Fitting a minibinder to a flavin reductase-like protein

A binder at this site had to negotiate a mixed surface. The target, a flavin reductase-like domain-containing protein, offered aromatic rings on its helices and strands beside loops carrying prolines, lysines and histidines. The problem was to cover the oily parts without stranding polar groups that would otherwise be satisfied by water.

All the structures and binding effects described here were computed, not measured.

Target sequence: MELELKNWYKILSPRTVVLISTIDAQGKSNAAPYSFVMPISCQPAMIGFASAPKHHTLFNIRQTKEFIINIPSEGIIDQVWQCAKPYPQGVSEIKETGLTEEKARKVSIPRIGECLGWFECRCEFEKEIGDHVMVVGHVLHAEVRDEWWKDDKYLAISAKPLLHIGGAEFAIPGWATEPVEQ

Starting 68-residue binder: MRYEEFSEKMQAVFDYFGMYGSNNSDFYSPETRIKLMREALEKYSDEIGNLSEEEIEDLIEEYKDYLQ

The predicted pose of the binder on its target:
């Protein structure tokens, strides 16, 4: 079926879901979910995401140049859902949803303790692209819970990272499959 | 609709919640977004400018236009 262009991106699902945490100039934390996120560079380590142009996340990044990519698992799907609510600037979605703030290693922003892993980032640049602002940052620190990393491999099936299909519909990895060696 | 085409009150609401141009996911349905925006306007009315029930309904009608 030919898609109307307003729907073009929907067949690029499921997409990885992240919670991006930031801090304002008064030290108040913020968190919101994103699924327009991807690795940009392996060396140097860089990650990108797309934000609405007037979102609190972007406003905070412009002031601090810092953000954290928090990787949620299935177990906090309800809290991830609630973080997208309209909250005022200065109200912490982390606290409002009952999530736990933890001290980060390389940045001043709290990370979300219930997540399976974290990228602590410094913003390199932003660029207006269509109806979004692309933010690209350097990964200063990357960490994953010990139980999800073995023999230099991410145990994604067991970690159950949250994936977004659309609307209120999510997925988790079911099982891994491999190509037949040729 | 562009941001500047909304009323000054609606622009202030968008700024207060950081909710204009938030379309990088299909997280909430339009119906859910309307419900949550109404709840937020009611909860934070004093902070925004002591909104009457009539003013909230006018803002929700503008917000519906934004969601189209």
């Amino acid at each position: 079926m030919e898609l109307e262009l307003k729907n073009w991106y929907k067949i690029l699902s499921p997409r990885t879901v992240v919670l991006i945490s930031t801090i304002d100039a008064q030290g108040k934390s913020n968190a919101a979910p994103y699924s327009f996120v991807m690795p940009i560079s392996c060396q140097p380590a860089m990650i990108g995401f797309a934000s609405a142009p007037k979102h609190h996340t972007l406003f905070n990044i412009r002031q601090t140049k810092e953000f954290i990519i928090n990787i949620p698992s299935e177990g906090i799907i309800d809290q991830v859902w609630q973080c997208a609510k309209p909250y005022p600037q200065g109200v912490s979605e982390i606290k409002e949803t009952g999530l736990t703030e933890e001290k980060a290693r390389k940045v001043s922003i709290p990370r979300i303790g219930e997540c399976l892993g974290w990228f602590e980032c410094r913003c390199e640049f932003e660029k207006e692209i269509g109806d979004h602002v692309m933010v690209v940052g350097h990964v200063l620190h990357a960490e994953v819970r010990d139980e999800w990393w073995k023999d230099d491999k991410y145990l994604a099936i067991s970690a159950k990272p949250l994936l977004h299909i659309g609307g209120a519909e999510f997925a988790i990895p079911g099982w891994a499959t491999e190509p037949v060696e040729q | 609709m562009r941001y500047e085409e909304f009323s000054e009150k609606m622009q202030a609401v968008f700024d207060y919640f950081g909710m204009y141009g938030s379309n990088n996911s299909d997280f909430y349905s339009p119906e859910t977004r309307i419900k949550l925006m109404r709840e937020a306007l009611e909860k934070y009315s004093d902070e925004i400018g002591n909104l009457s029930e009539e003013e909230i309904e006018d803002l929700i009608e503008e917000y519906k236009d934004y969601l189209q």

Each mutant was built from the best design so far, the incumbent, and compared with it. Mutations always refer to the binder.

The first mutant combined Asn24Leu and Phe27Val in helix 2. Asn24 had no stable contact, while Phe27 sat among the target's Pro33, Trp81, Ala84, His164 and Phe170. After these mutations, predicted affinity was far lower. Leu24 only grazed the target and Val27 kept just Trp81, suggesting that valine was too small for this pocket.

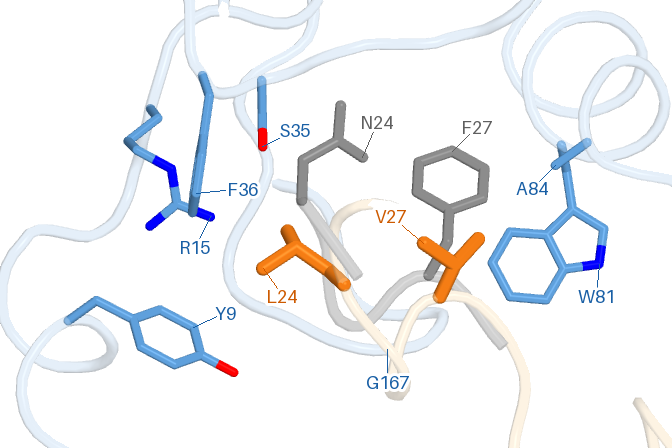
Phe27Val and Asn24Leu near target Tyr9, Phe36, Trp81 and Ala84, with old side chains gray, new ones orange and target residues blue. In every panel, a dashed line is a polar contact in that particular model; the discussion ignores those that don't recur across predictions.

Next came Tyr16Ile, Phe17Ile and Asn23Thr. Tyr16 made backbone hydrogen bonds with target His56 and Gln89, Phe17 lay along the target's Pro86–Tyr87–Pro88 loop, and Asn23 brushed its His132. The takeaway was that modelled binding deteriorated sharply. No reliable pose emerged, so contacts could not explain why.

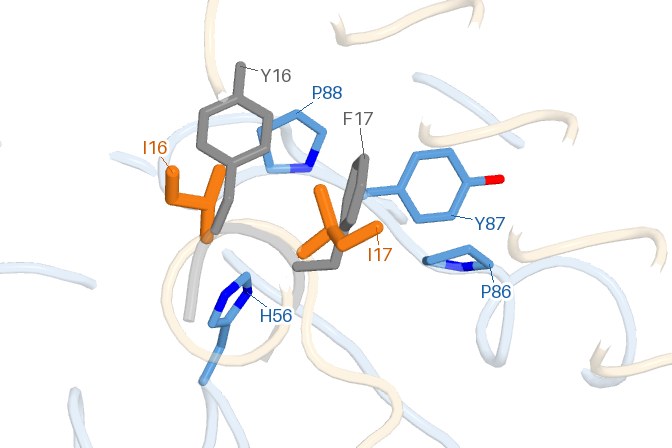
Tyr16Ile and Phe17Ile beside target His56, Pro86, Tyr87 and Pro88.

Ser22Phe, Asp26Gln and Tyr28Ile followed. Ser22 grazed target Ala52, Asp26 touched target Tyr9, and Tyr28 hydrogen-bonded to the backbone of target Trp81 and Lys85. This mutant was predicted to bind more loosely. Phe22 and Gln26 found new partners, but Ile28, lacking a hydroxyl, lost those hydrogen bonds, which may have outweighed the gains.

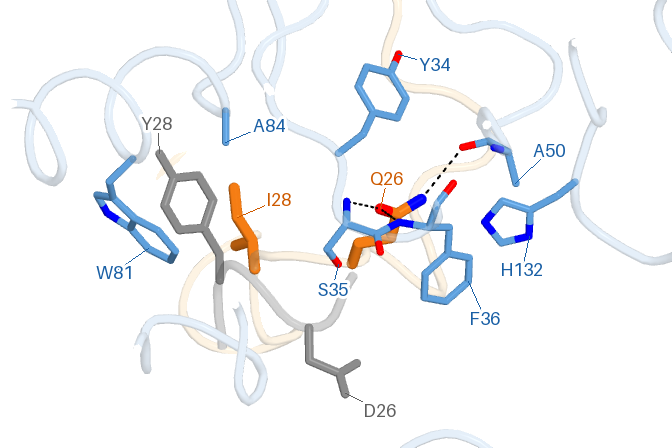
Asp26Gln and Tyr28Ile among target Ser35, Phe36, Ala50, Trp81 and Ala84.

Gly21Leu, Ala40Arg and Tyr44Ile changed a loop glycine near target Ala52 and the helix 3 residues against target Pro86 and Pro88. Afterwards, computed affinity was much lower. With no dependable pose, crowding at the formerly small positions was only a guess.

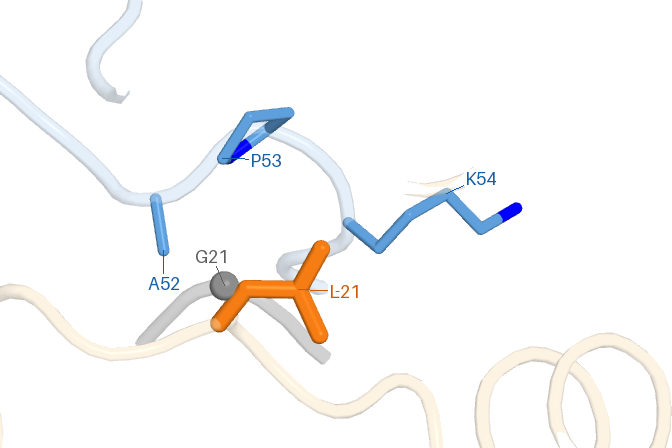
Gly21Leu beside target Ala52, Pro53 and Lys54.

Phe17Tyr, Met19Ile and Asp26Gln altered two residues against target Pro86 and one against target Tyr9. On balance, predicted binding deteriorated. Tyr17 and Ile19 kept their predecessors' partners, Gln26 shifted toward target Ser35 and Phe36, and binder Ala40 lost Pro86. No single cause stood out.

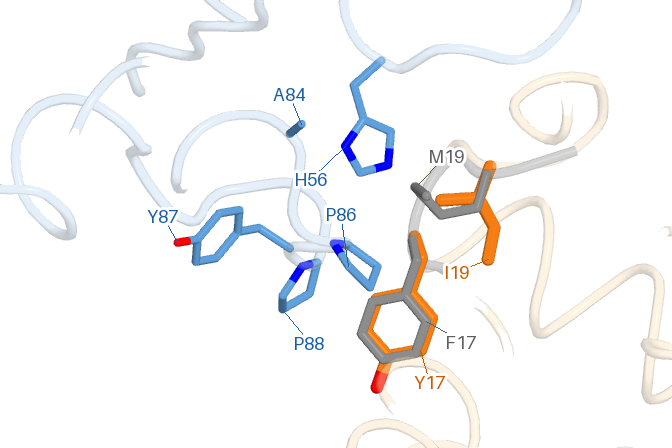
Phe17Tyr and Met19Ile around target Pro86, Tyr87 and Pro88.

Tyr16Gln and Leu36Tyr replaced residues resting on target Pro88 and on target Lys85 and Pro86, respectively. The pair was predicted to bind more tightly and became the incumbent. Both kept the old contacts, while binder Met37 reached Pro86, Glu47 reached Pro88, and Lys43 formed a salt bridge with target Glu96. Helix 3 seemed better seated, though neither mutation could be credited alone.

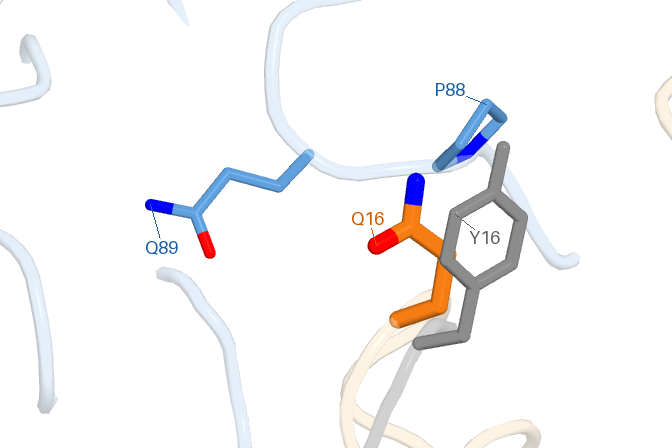
Tyr16Gln beside target Pro88 and Gln89.

Asp26Glu and Lys43Arg preserved the charges facing target Tyr9 and Glu96. After both, predicted affinity was about the same, and the incumbent stayed. Glu26 gained target Phe36 and a salt bridge to target Arg15, but Arg43 lost Glu96, so the effects may have cancelled.

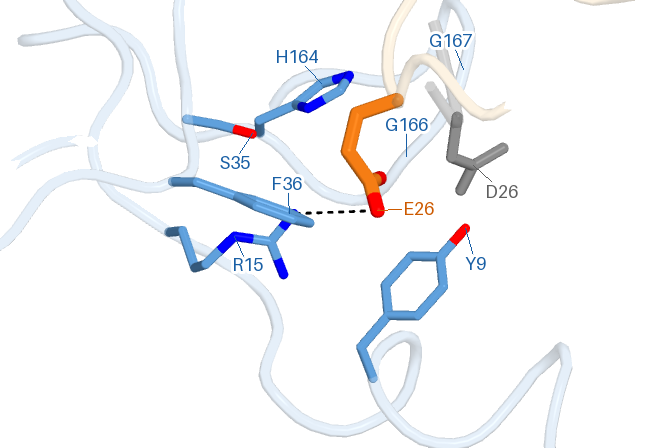
Asp26Glu near target Tyr9, Arg15, Phe36 and Gly167.

Asp15Tyr and Phe17Ile changed neighbors in helix 1, one skimming target Lys54 and His56, the other lining the proline loop. The upshot was weaker modelled binding. Tyr15 made only glancing contacts, Ile17 kept the loop, and binder Gly18 lost its backbone hydrogen bond to His56, a possible source of the penalty.

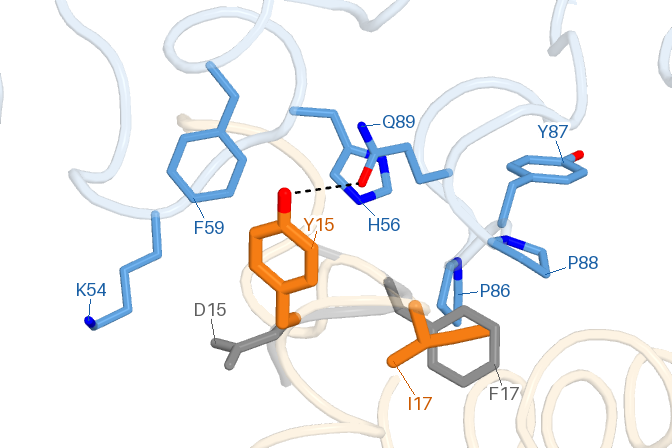
Phe17Ile and Asp15Tyr near target His56, Phe59, Pro86 and Pro88.

Asp26Ser and Phe27Tyr involved the residues at target Tyr9 and in the Trp81 pocket. This binder was expected to hold on more loosely. Ser26 made no lasting contact, and Tyr27 stayed in the pocket but lost target Ala84. Serine was perhaps too short, or the added hydroxyl unwelcome among nonpolar neighbors.

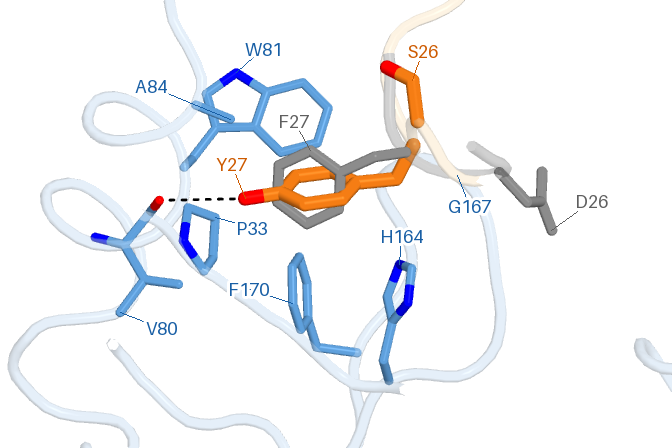
Phe27Tyr and Asp26Ser near target Pro33, Trp81, His164 and Phe170.

Gly18Ala and Lys43Arg changed the partners of target His56 and Glu96. With these mutations, predicted affinity was lower. Arg43 kept the salt bridge this time, but Ala18 lost the backbone hydrogen bond. Glycine can adopt backbone angles that strain other residues, and this loop may have needed them.

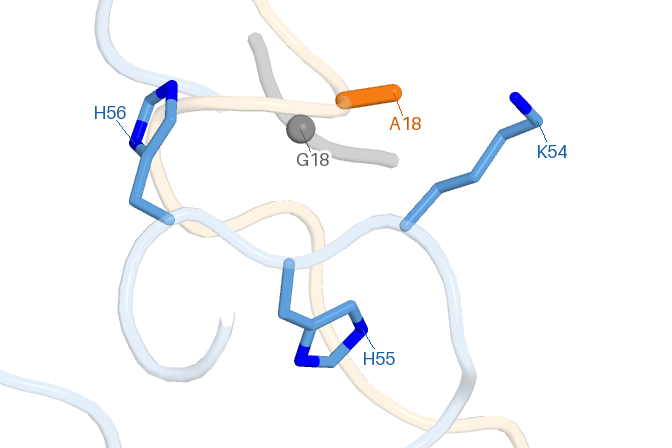
Gly18Ala beside target Lys54, His55 and His56.

Gln16Glu and Ala40Ile altered residues against target Pro88 and Pro86. The verdict was a steep fall in computed binding. Both kept their contacts, and Glu16 added a hydrogen bond to target Gln89, yet binder Gly18, Met37 and Lys43 all lost their partners. A bulkier residue 40 may have levered helix 3 away, although the new charge could also have contributed.

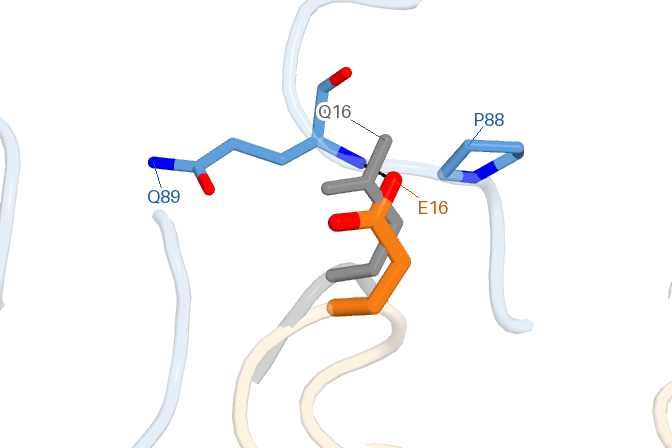
Gln16Glu beside target Pro88 and Gln89.

Glu47Phe, on its own, replaced a helix 3 acid lying against target Pro88. It was predicted to bind more tightly and was carried forward. Phe47 covered both Pro88 and target Val91, a nonpolar patch that probably suited a ring better than a carboxylate.

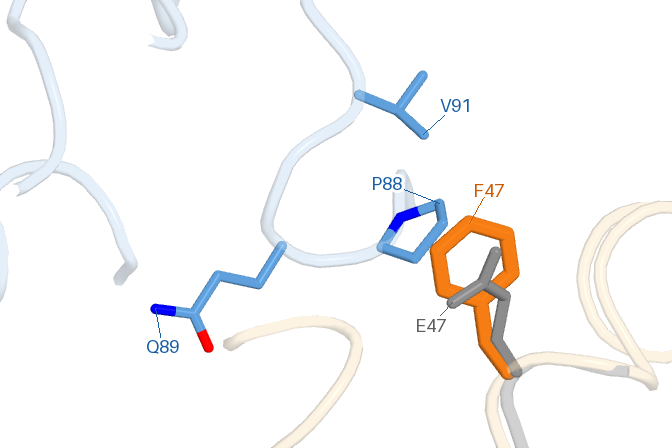
Glu47Phe near target Pro88, Gln89 and Val91.

Ser25Lys, Asp26Phe and Thr32Leu came together. Only Asp26 had steady contacts, with target Tyr9 and the Gly167 backbone. After the three mutations, predicted affinity was higher, giving a new incumbent. Phe26 kept those contacts and added target Phe36 and His132, while Lys25 stayed free and Leu32 grazed target Trp81. Joining that aromatic cluster was the likeliest benefit, though it was never tested alone.

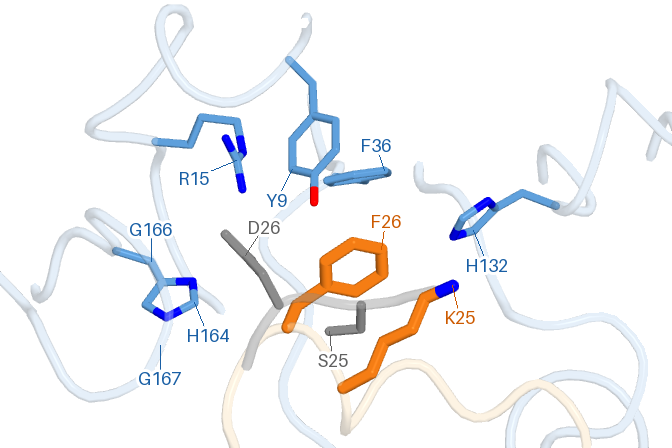
Asp26Phe and Ser25Lys near target Tyr9, Phe36, His132 and Gly167.

Tyr20Phe, Phe27Tyr and Ala40Asn changed residues at target Lys54, the Trp81 pocket and Pro86. The takeaway was much poorer modelled binding. Phe20 kept Lys54 and Asn40 hydrogen-bonded to the Pro86 backbone, but Tyr27 largely left the pocket, again suggesting that a hydroxyl fitted poorly there.

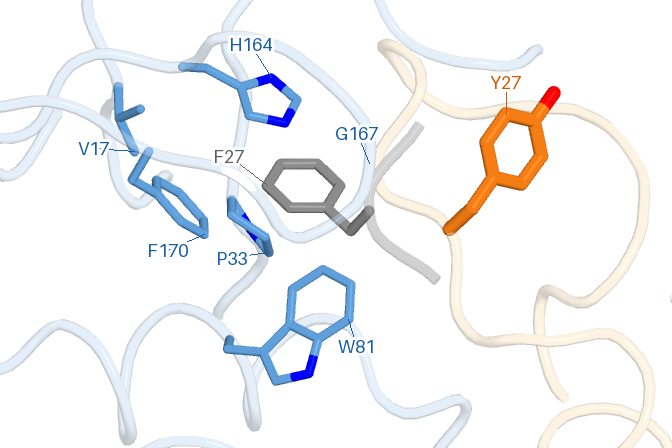
Phe27Tyr near target Val17, Pro33, Trp81, His164 and Phe170.

Tyr20Leu alone swapped the loop residue leaning on target Lys54. The mutant was predicted to bind more loosely. Leu20 still touched the lysine, so the contacts said little, but tyrosine's flat ring may have cradled that long, charged side chain better.

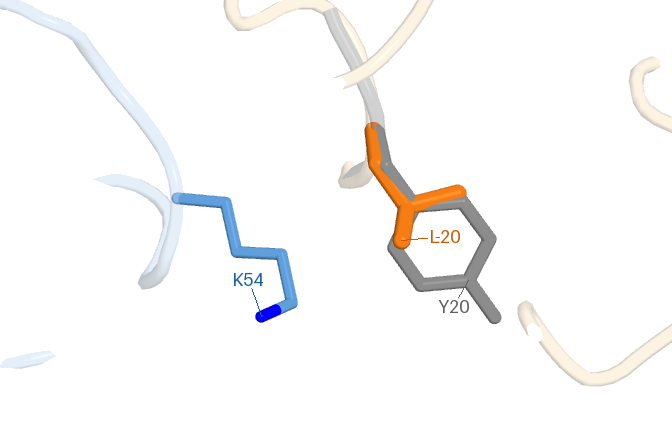
Tyr20Leu beside target Lys54.

Asp15Glu lengthened an acid that only brushed target His56. After this mutation, computed affinity was far lower. Glu15 gained a salt bridge with target Lys54, but binder Asn24, Phe27 and Met37 lost target Ala84, Val17 and Pro86, respectively. The new pairing may have tugged the binder out of position.

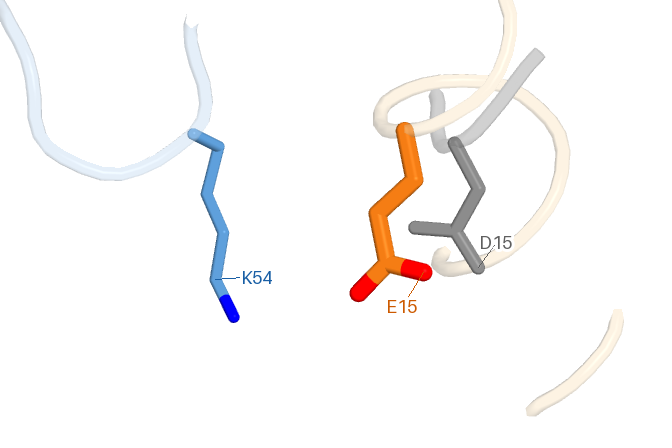
Asp15Glu beside target Lys54.

Phe17Gln and Met19Tyr replaced two residues lining the target's proline loop. The net result was a large drop in predicted binding. Tyr19 hydrogen-bonded to the backbone of target Ala84, but Gln17 lost target Tyr87 and binder Met37 lost Pro86. An amide was probably a poor substitute for a ring there.

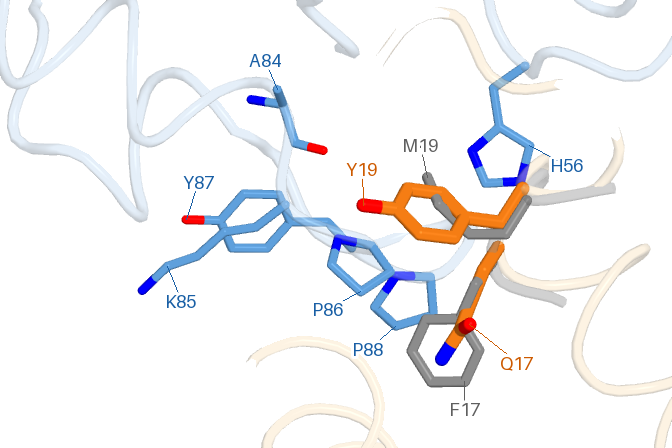
Phe17Gln and Met19Tyr near target Ala84, Pro86, Tyr87 and Pro88.

Phe17Met and Phe26Leu exchanged the rings at the target's proline loop and Tyr9 cluster for nonaromatic side chains. This mutant was expected to bind far more loosely. Its pose was too uncertain to interpret, though the result hinted that oiliness alone was not enough.

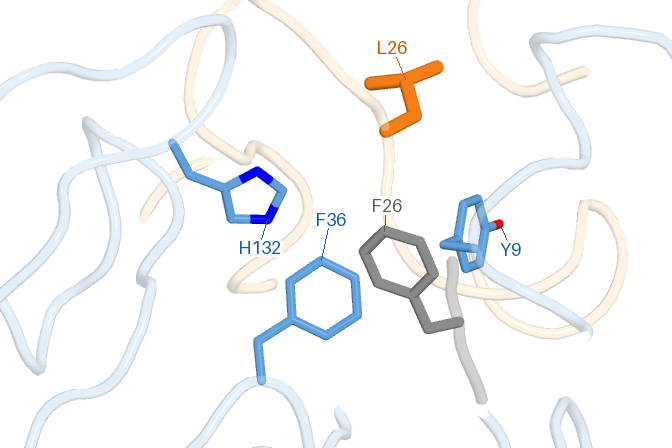
Phe26Leu, overlaid on the incumbent's pose, with target Tyr9, Phe36 and His132.

The best design overall carried Tyr16Gln, Ser25Lys, Asp26Phe, Thr32Leu, Leu36Tyr and Glu47Phe. It was predicted to bind far better than the start, with a confidently modelled interface.

Final sequence: MRYEEFSEKMQAVFDQFGMYGSNNKFFYSPELRIKYMREALEKYSDFIGNLSEEEIEDLIEEYKDYLQ

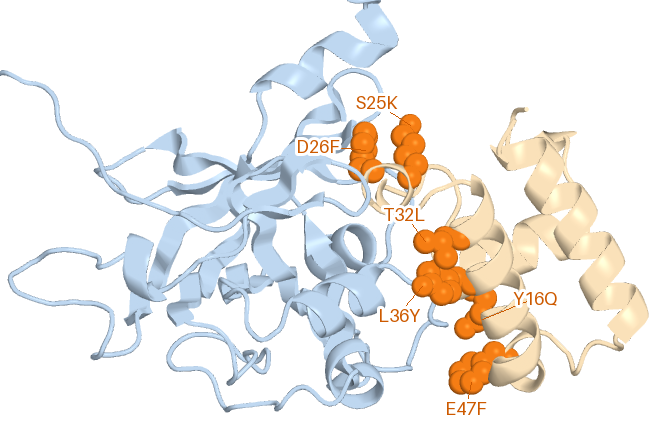
The final complex, with the target pale blue, the binder pale orange and the changed side chains as orange spheres.

The predictions favored aromatic rings on the target's nonpolar patches: binder Phe27 in the Trp81 pocket, Phe26 among Tyr9, Phe36 and His132, Phe17 along the proline loop, and Phe47 over Pro88 and Val91. They also favored binder Tyr20 against target Lys54, and the best design used Tyr28 to hydrogen-bond to the target's backbone. Its Gln16 and Gly18 supplied backbone hydrogen bonds, while helix 3 presented Tyr36, Met37, a small Ala40 and Tyr44 to the proline loop and Lys43 to target Glu96.

The predictions argued against replacing binder Phe17 or Phe27, even with tyrosine, and against enlarging Gly18 or Ala40, although those changes were only tested in combination. They also disfavored lengthening Asp15, where an extra salt bridge came with lost packing elsewhere and much weaker modelled binding.